A nanobody against a 2-iminobutanoate/2-iminopropanoate deaminase

Our target is a 2-iminobutanoate/2-iminopropanoate deaminase from Hyphomicrobiales, possibly one domain of it, and our binder is a nanobody of 121 residues. Nothing here is measured by experiment: structures and binding effects alike are computed predictions.

Target sequence: MREVMSHKNGPVKFYSDVVKAKGTFLFLAGQVAQHADGSWAEGFEAQTELALTNLKKTLDLAGATIDDIVKVSVFMSDTRYGDIFNRIYGRVFTENKPVRTRIQCGLLAPECLIEIDVIAVVDSE

Starting nanobody: QVQLQESGGGVVGPGGSLRLACAFSGRTSRIRAMAWFRQTPGEERDFVAAIDMYDDTTSYGDFVEGRFTITRDNAKNTVNLQMNFLKPEDTADYYCAALVLRRPGEYELYWGQGTQVTVSS

Co-folded model of the target and the binder:
């Protein structure tokens, strides 16, 4: 069972303030914008799209979907990417949104502009 | 589950065009791919076109020869098949199919009811 909670006053946000969940926890490795052959998507927008596609494929391994995600942590190389990220992110996470943290930081590959780390919760049944 | 509803079939002359639509609903986040197949009486279903719902990659059966285009409309939860330069051999029942994630790494095909396309001289 999953319940989202947010402060009642204020604008619609890209995230919920709290997610309460019960079930089997899925902890995913960070998702980056590499193709299967190891090459990188070029540019932040393309990397965000590919990282999200890789996220969906990784969730498939556990029988889960983006609807099962309860928390998203986003690591990006440049603070100026925030609005571009939100535009793409908002097409994927539309209702019952996970909680979210975003930070700017160095990433461990010179090509890598974004890494996405999620926790999901699914029912056992 | 996933529900599929086709529309847009009909009768058209050779060289004409038709646009088929497949509305999908229910647990749509589990849909990995949407596809069109066709079937003539007494034959097995032939692959027509598919679109990967994660990255929009498309594929087509050889007989399509660039005449058909599959697209999706996320706002309407529909997948469309634009069929141009239709030939009498394109006459068939056309079926929408959804490839749905059932279990870890396991998929199952769900089928619509079909819509008839007739290309008559």
């Amino acid at each position: 069972m999953r319940e989202v909670m947010s402060h009642k006053n204020g604008p619609v946000k890209f995230y919920s303030d709290v997610v309460k969940a019960k079930g089997t926890f899925l902890f995913l490795a960070g998702q980056v914008a590499q193709h299967a052959d190891g090459s990188w998507a070029e540019g932040f927008e393309a990397q965000t799209e590919l990282a999200l596609t890789n996220l969906k494929k990784t969730l498939d391994l556990a029988g889960a979907t983006i609807d099962d995600i309860v928390k998203v942590s986003v690591f990006m190389s440049d603070t100026r990417y925030g609005d571009i990220f939100n535009r793409i992110y908002g097409r994927v996470f539309t209702e019952n949104k996970p909680v979210r943290t975003r930070i700017q930081c160095g990433l461990l590959a010179p090509e890598c502009l974004i890494e996405i780390d999620v926790i999901a919760v699914v029912d056992s049944e | 589950q996933v529900q599929l509803q086709e529309s847009g079939g009909g009768v058209v002359g050779p060289g004409g065009s038709l646009r088929l639509a497949c509305a999908f609903s229910g647990r749509t986040s589990r849909i990995r791919a949407m596809a069109w197949f066709r079937q003539t009486p007494g034959e097995e279903r032939d692959f027509v076109a598919a679109i990967d719902m994660y990255d929009d990659t498309t594929s087509y059966g050889d007989f399509v020869e660039g005449r058909f285009t599959i697209t999706r409309d996320n706002a309407k939860n529909t997948v469309n098949l634009q069929m141009n330069f239709l030939k009498p051999e394109d006459t068939a029942d056309y079926y929408c199919a959804a490839l749905v994630l059932r279990r870890p790494g396991e998929y199952e095909l769900y089928w619509g009811q079909g819509t008839q396309v007739t290309v008559s001289s």

Numbering runs sequentially along each chain and follows no antibody scheme. The nanobody sits against a helical stretch of the target, running through Thr53, Lys56, Lys57 and Asp60 to Ala62, and reaches the following loop at Gly63 and helical Asp67 beyond it.

In the binder's CDR1, Ser29 hydrogen-bonds to target Asp67 and Arg30 to the backbone of Gly63, while Arg32 forms a salt bridge with Asp60 but lies near the like charge of Lys57. In CDR2, Tyr54 rests against target Lys56, Lys57 and Asp60, hydrogen-bonding to Asp60 and, through a backbone bond, to Thr53. In CDR3, Leu101 leans on target Asp60 and Gly63, and Pro104 on Ala62 and Gly63. Binder Gly105 and target Asp60 share a hydrogen bond between their backbones, and binder Tyr107 also hydrogen-bonds to Asp60. Every swap is made in the binder, and each trial is built on and compared with the best design so far.

Trial 1. What's the verdict on p.Glu106Lys in CDR3?

Result: favourable, as predicted binding improves. Neither the glutamate nor the lysine holds a steady contact with the target, and binder Arg32 actually loses its salt bridge to target Asp60, so the contacts don't explain the gain. Reversing the charge may suit a loop lying near that aspartate, but this is conjecture. Lys106 is carried forward.

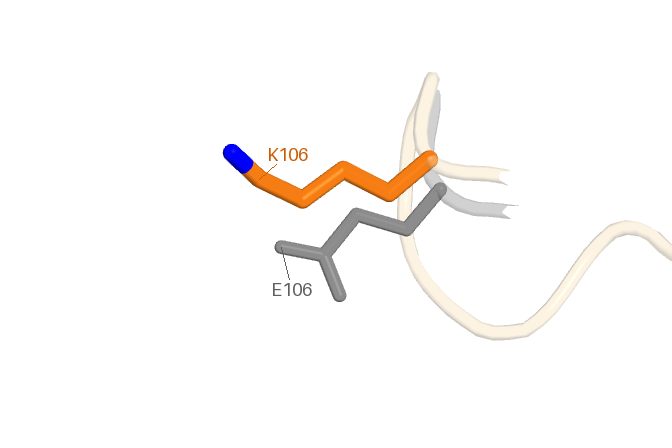
Close-up of p.Glu106Lys, with the old side chain gray and the new one orange; target residues, blue in these close-ups, are too distant to be drawn here. Each close-up shows one of several predicted models, with close polar atoms joined by dashes; the text goes by what most predictions agree on, which may be fewer bonds.

Trial 2. Now p.Leu101Lys with p.Arg103Phe, both in CDR3: good idea or bad idea for binding?

Result: bad idea, since predicted binding drops sharply. Leu101 lies against target Asp60 and Gly63, whereas Arg103 only grazes Gly63. The variant has no dependable modelled position, so its new contacts are unknown. A charged lysine may be a poor substitute for a snug hydrophobic side chain, though the bulky phenylalanine could also be responsible. We keep neither.

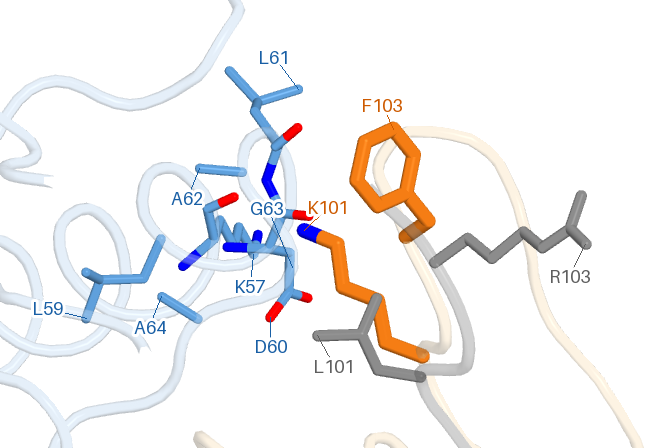
The swaps p.Leu101Lys and p.Arg103Phe, laid onto the earlier design's pose near target Asp60, Ala62 and Gly63.

Trial 3. Is it true, as a colleague thinks, that p.Arg103Lys with p.Tyr107Arg in CDR3 binds more poorly than the best design so far?

Result: yes, by prediction, and by a wide margin. The first swap keeps the charge at a position that hardly meets the target. The second removes the aromatic side chain that hydrogen-bonds to target Asp60. Arginine might seem a natural partner for aspartate, yet no reliable arrangement of the complex emerges. Losing the ring is a plausible cause, unproven in a pair. Both are dropped.

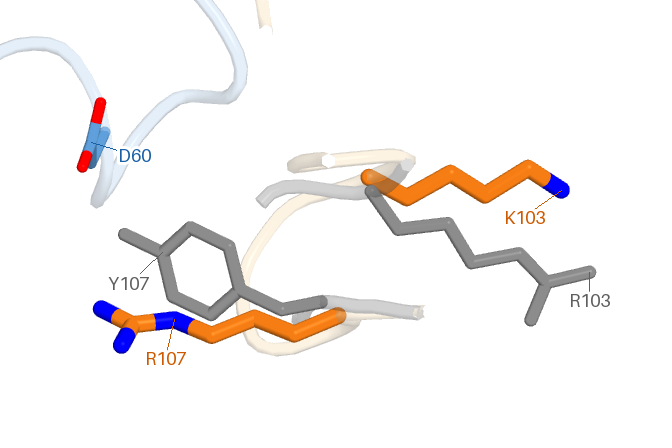
The swaps p.Arg103Lys and p.Tyr107Arg, overlaid on the earlier pose with target Asp60.

Trial 4. Which direction does binding move with p.Ser29Asn in CDR1 and p.Tyr54Glu in CDR2?

Result: steeply downward, in the prediction. Asparagine could in principle replace serine's hydrogen bond to target Asp67. Glutamate, however, lacks tyrosine's broad face for lying on target Lys56 and Lys57, and would bring a negative charge near Asp60. That makes it the likelier culprit, although the variant cannot be placed with confidence. The pair is set aside.

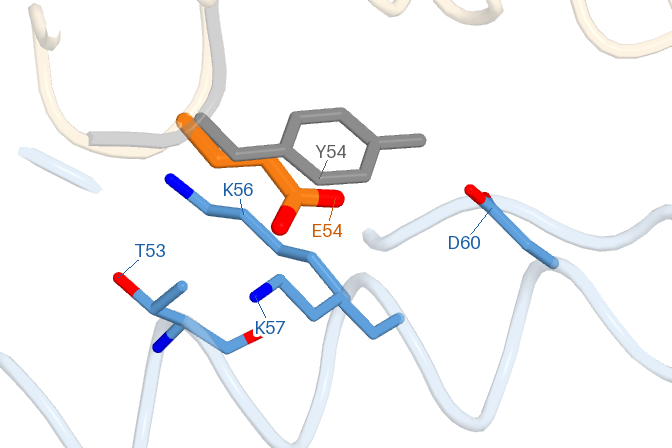
The swap p.Tyr54Glu, laid onto the earlier pose beside target Thr53, Lys56, Lys57 and Asp60.

Trial 5. What's the verdict on p.Arg30Leu in CDR1 together with p.Gly105Leu in CDR3?

Result: unfavourable, with much weaker predicted binding. Leucine's side chain cannot make a hydrogen bond like the one from Arg30 to the backbone of target Gly63. At 105, adding a side chain may crowd the close backbone pairing with target Asp60. With no trustworthy structure for the variant, either explanation could hold, and neither swap stays.

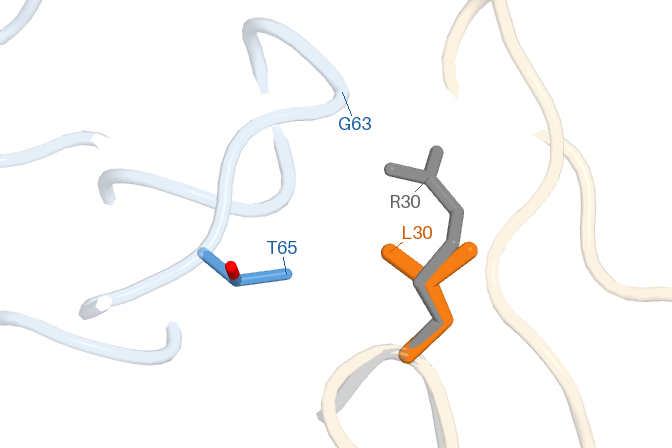
The swap p.Arg30Leu, shown on the earlier pose with target Gly63 and Thr65.

Trial 6. Take p.Ser29Leu in CDR1 and p.Arg102Ile in CDR3: good idea or bad idea?

Result: good idea, as predicted affinity rises. Position 29 trades its hydrogen bond to target Asp67 for packing against both Thr65 and Asp67. Even polar residues offer carbon surface, such as threonine's methyl group, that a leucine can cover. Position 102 has no lasting target contact before or after, but we cannot exclude its contribution. Both swaps join the best design so far.

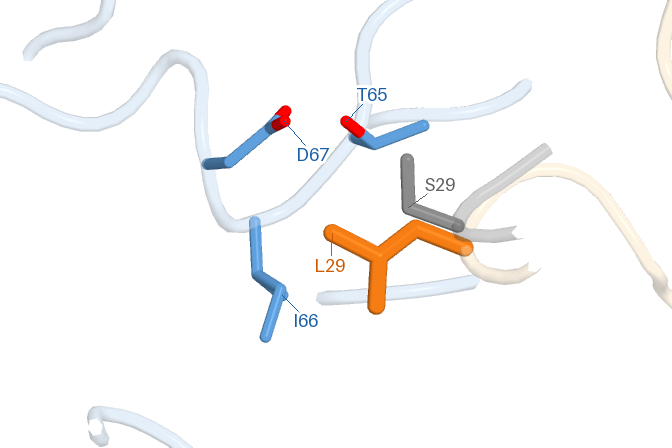
The swap p.Ser29Leu beside target Thr65, Ile66 and Asp67.

Trial 7. My colleague expects p.Leu29Ser in CDR1 with p.Tyr54Phe in CDR2 to bind more poorly than the best design so far. Is that so?

Result: yes, predicted binding is far poorer. The restored serine hydrogen-bonds to target Thr65 and Asp67 and still touches Thr65. Phe54 retains tyrosine's packing and the backbone bond to target Thr53 but, lacking the hydroxyl, loses the hydrogen bond to Asp60. Binder Leu101 and Gly105 also lose their hold on Asp60.

Meanwhile, salt bridges form from binder Arg32 to target Asp60 and from binder Asp55 to target Lys57, and Arg32 no longer sits close to that lysine. These apparent gains do not rescue the design. The hydroxyl may help organise the contacts around Asp60, but the leucine goes in the same trial, so the blame cannot be divided. Leu29 and Tyr54 remain.

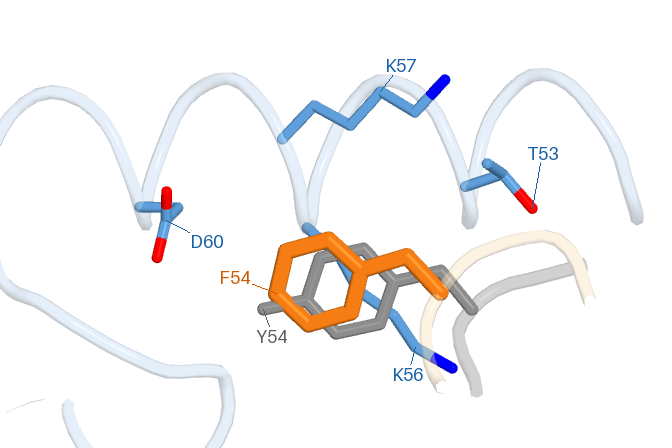
The swap p.Tyr54Phe among target Thr53, Lys56, Lys57 and Asp60.

Trial 8. Which way does binding move with p.Arg103Gly and p.Tyr107Phe in CDR3?

Result: upward, according to the prediction. Position 103 only brushes target Asp60 and Gly63, whether arginine or glycine. Phe107 packs against Asp60 where tyrosine made a hydrogen bond. Binder Arg32 regains its salt bridge to Asp60, and binder Pro104 comes away from Gly63. Perhaps removing the hydroxyl leaves the aspartate freer to pair with Arg32, or glycine lets the loop settle. Neither swap can claim the credit alone, and both are carried forward.

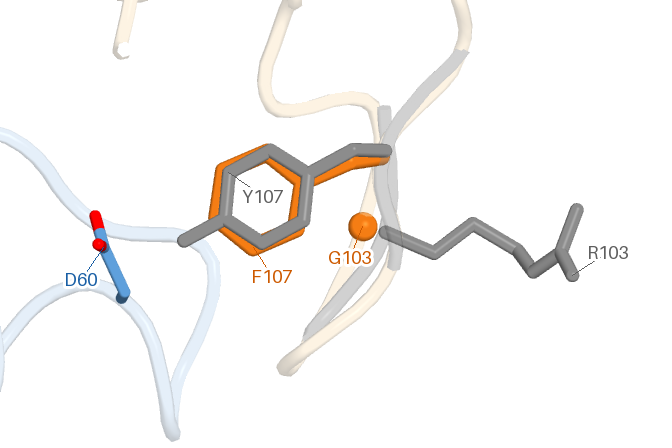
The swaps p.Arg103Gly and p.Tyr107Phe with target Asp60.

Trial 9. What's the verdict on p.Arg32Pro in CDR1 plus p.Tyr54His in CDR2?

Result: unfavourable, with a large predicted loss. Proline removes the like charge near target Lys57, but also the salt bridge to Asp60, and it constrains the backbone. Histidine is shorter than tyrosine and may not span Lys56, Lys57 and Asp60 as well. These are inferences, since the variant finds no convincing seat on the target. Both are discarded.

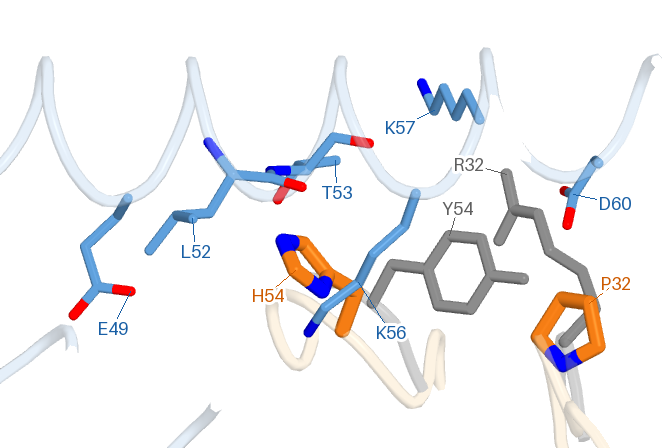
The swaps p.Arg32Pro and p.Tyr54His, laid onto the earlier pose near target Thr53, Lys56, Lys57 and Asp60.

Trial 10. And p.Phe107Leu in CDR3, by itself: good idea or bad idea?

Result: bad idea; computed binding falls a long way. Phenylalanine rests on target Asp60, while leucine makes no steady contact at all. Because this is a single swap, we can assign the loss to it. Hydrophobicity alone seems insufficient here, and the reach and flat face of a ring probably matter. Phe107 stays.

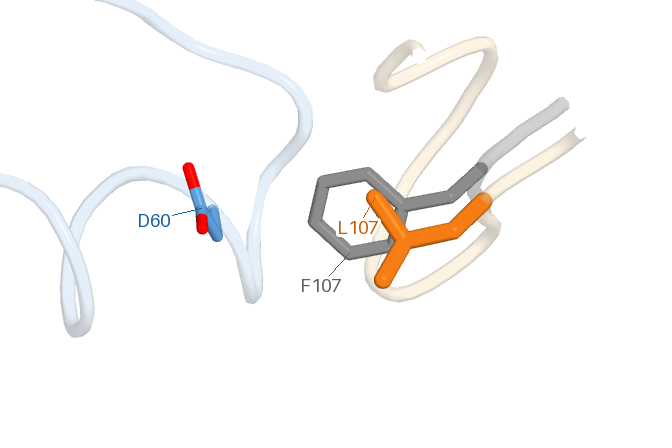
The swap p.Phe107Leu next to target Asp60.

Trial 11. Is my colleague right that p.Pro104Val with p.Phe107Ile in CDR3 binds more poorly than the best design so far?

Result: yes, the prediction is much worse. Pro104 sits against target Ala62 and may also stiffen the loop, as valine would not. Isoleucine removes the ring from target Asp60, echoing the leucine result. The modelled placement is too uncertain to reveal new contacts, and we cannot judge valine separately. Neither is adopted.

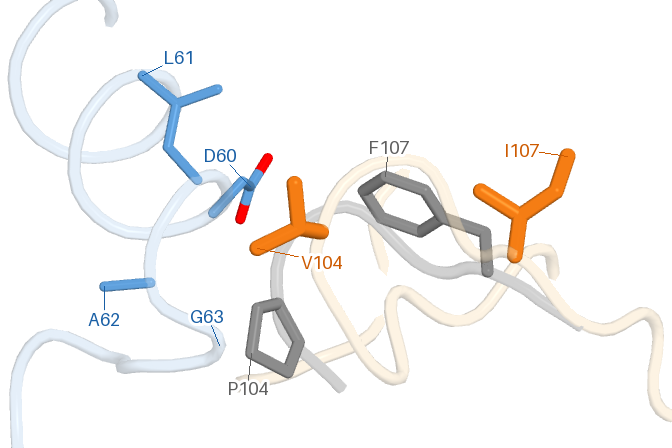
The swaps p.Pro104Val and p.Phe107Ile, overlaid on the earlier pose with target Asp60, Leu61, Ala62 and Gly63.

Trial 12. In which direction does p.Asp55Gly in CDR2 move binding?

Result: far downward, as modelled. Both aspartate and glycine make only glancing contact with target Thr53. Binder Arg32 now packs on target Asp60 and is no longer close to Lys57, which hardly accounts for a loss. The aspartate may support the shape of CDR2 or complement the target's nearby lysines. We retain Asp55.

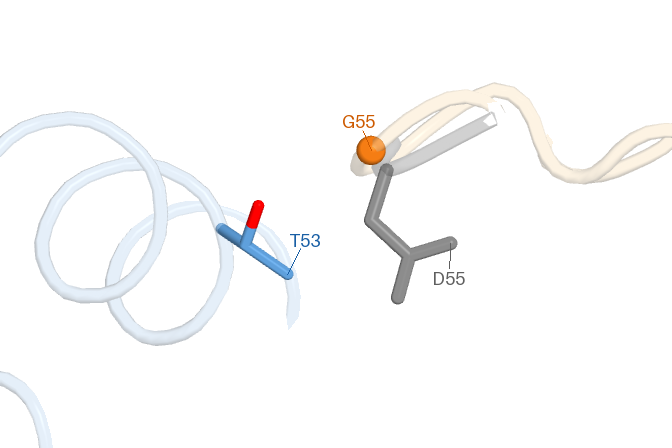
The swap p.Asp55Gly beside target Thr53.

Trial 13. What's the verdict on p.Gly103Arg and p.Gly105Lys in CDR3?

Result: unfavourable, with predicted binding greatly weakened and no credible docked structure. Position 103 has only a light touch on the target, and earlier designs dock with arginine there. Suspicion therefore falls on lysine, which, like leucine before it, adds bulk where Gly105 meets the backbone of target Asp60. That swap is not isolated, however. Both glycines stay.

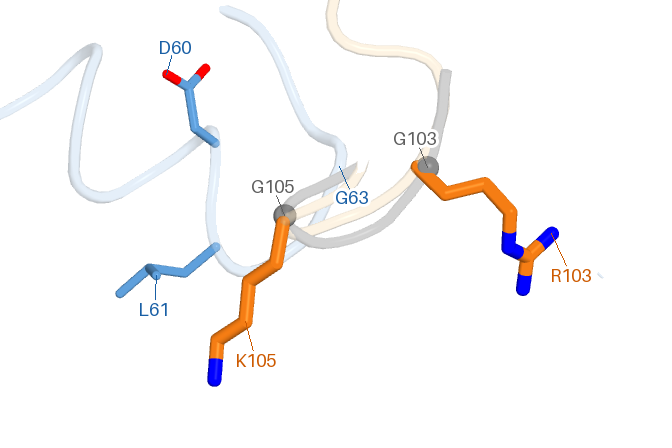
The swaps p.Gly103Arg and p.Gly105Lys, shown on the earlier pose with target Asp60, Leu61 and Gly63.

Trial 14. How about p.Leu29Tyr in CDR1 with p.Pro104Tyr in CDR3: good idea or bad idea?

Result: bad idea, for predicted affinity drops substantially. Tyr29 covers target Thr65 and Asp67, as leucine does. Tyr104 keeps the contact with target Ala62 and adds a hydrogen bond to Glu125. The contacts leave this loss unexplained, though the larger rings may fit less comfortably or the loop may miss proline's rigidity. Neither is kept.

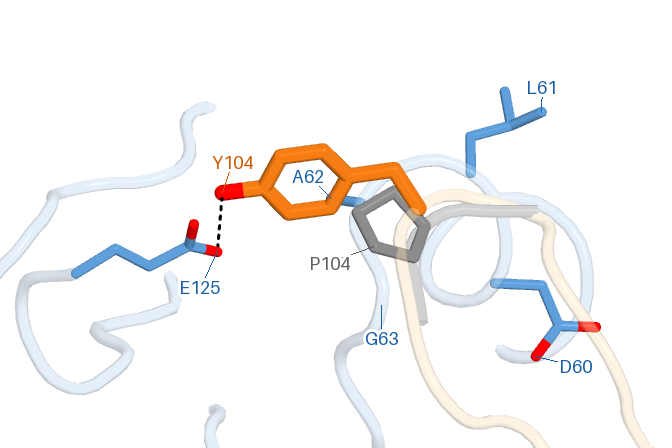
The swap p.Pro104Tyr near target Ala62, Gly63 and Glu125.

Trial 15. Does p.Tyr54Ser with p.Asp55His in CDR2 bind more poorly than the best design so far, as my colleague suspects?

Result: yes, considerably so in the prediction, and its position on the target is unresolved. Serine has a hydroxyl but lacks the ring that lies along target Lys56 and Lys57 and carries tyrosine's hydroxyl to Asp60. Histidine replaces an aspartate that scarcely touches Thr53, yet whose loss alone is already predicted to be costly. Either could contribute, and both are dropped.

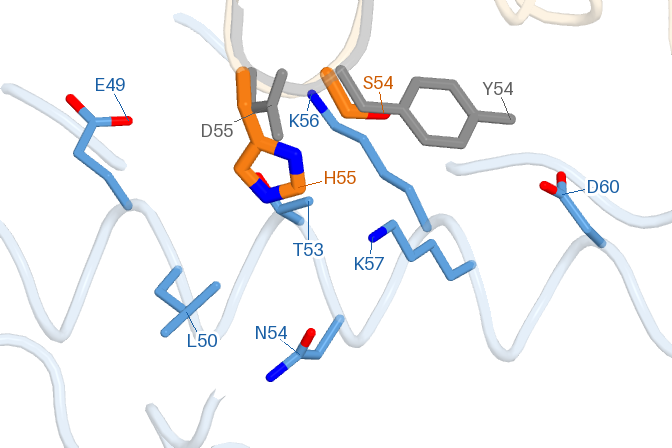
The swaps p.Tyr54Ser and p.Asp55His, laid onto the earlier pose near target Thr53, Lys56, Lys57 and Asp60.

The best design overall comes from trial 8 and carries p.Ser29Leu, p.Arg102Ile, p.Arg103Gly, p.Glu106Lys and p.Tyr107Phe. It is predicted to bind far better than the starting nanobody, with moderate confidence in the modelled interface.

Final nanobody: QVQLQESGGGVVGPGGSLRLACAFSGRTLRIRAMAWFRQTPGEERDFVAAIDMYDDTTSYGDFVEGRFTITRDNAKNTVNLQMNFLKPEDTADYYCAALVLIGPGKFELYWGQGTQVTVSS

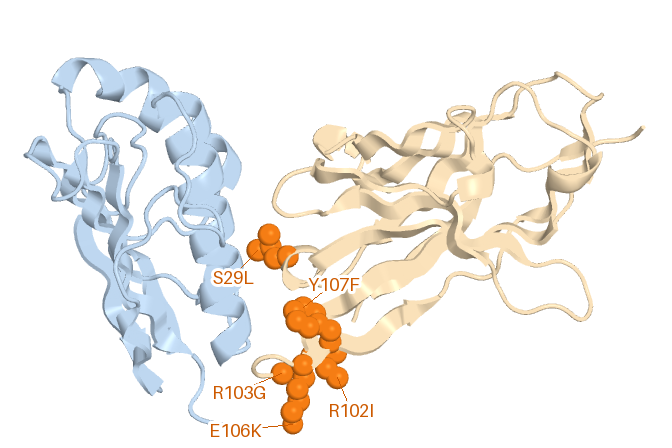
The whole final complex, with the target pale blue, the binder pale orange and the side chains that differ from the start as orange spheres.

So what does this target want? The predictions favour a binder that surrounds target Asp60, with tyrosine at 54 for packing and a hydrogen bond, arginine at 32 for a salt bridge, leucine at 101 and an aromatic ring at 107 for packing, and glycine at 105 for a close backbone approach. Further along, they favour Pro104 against target Ala62, Arg30 bonding to the backbone of Gly63, and a medium-sized hydrophobic Leu29 over Thr65 and Asp67. Binder Lys106, Ile102 and Gly103 belong to the favoured design despite little or no direct contact.

The clearest predicted warnings, from single swaps, are against trading the ring at 107 for leucine and removing the side chain of Asp55. Paired swaps also argue, less directly, against replacing Tyr54 or Pro104 and against adding bulk at 105. Finally, avoid choosing a swap just for an extra hydrogen bond or salt bridge, since variants here gain both kinds and are still predicted to bind much worse.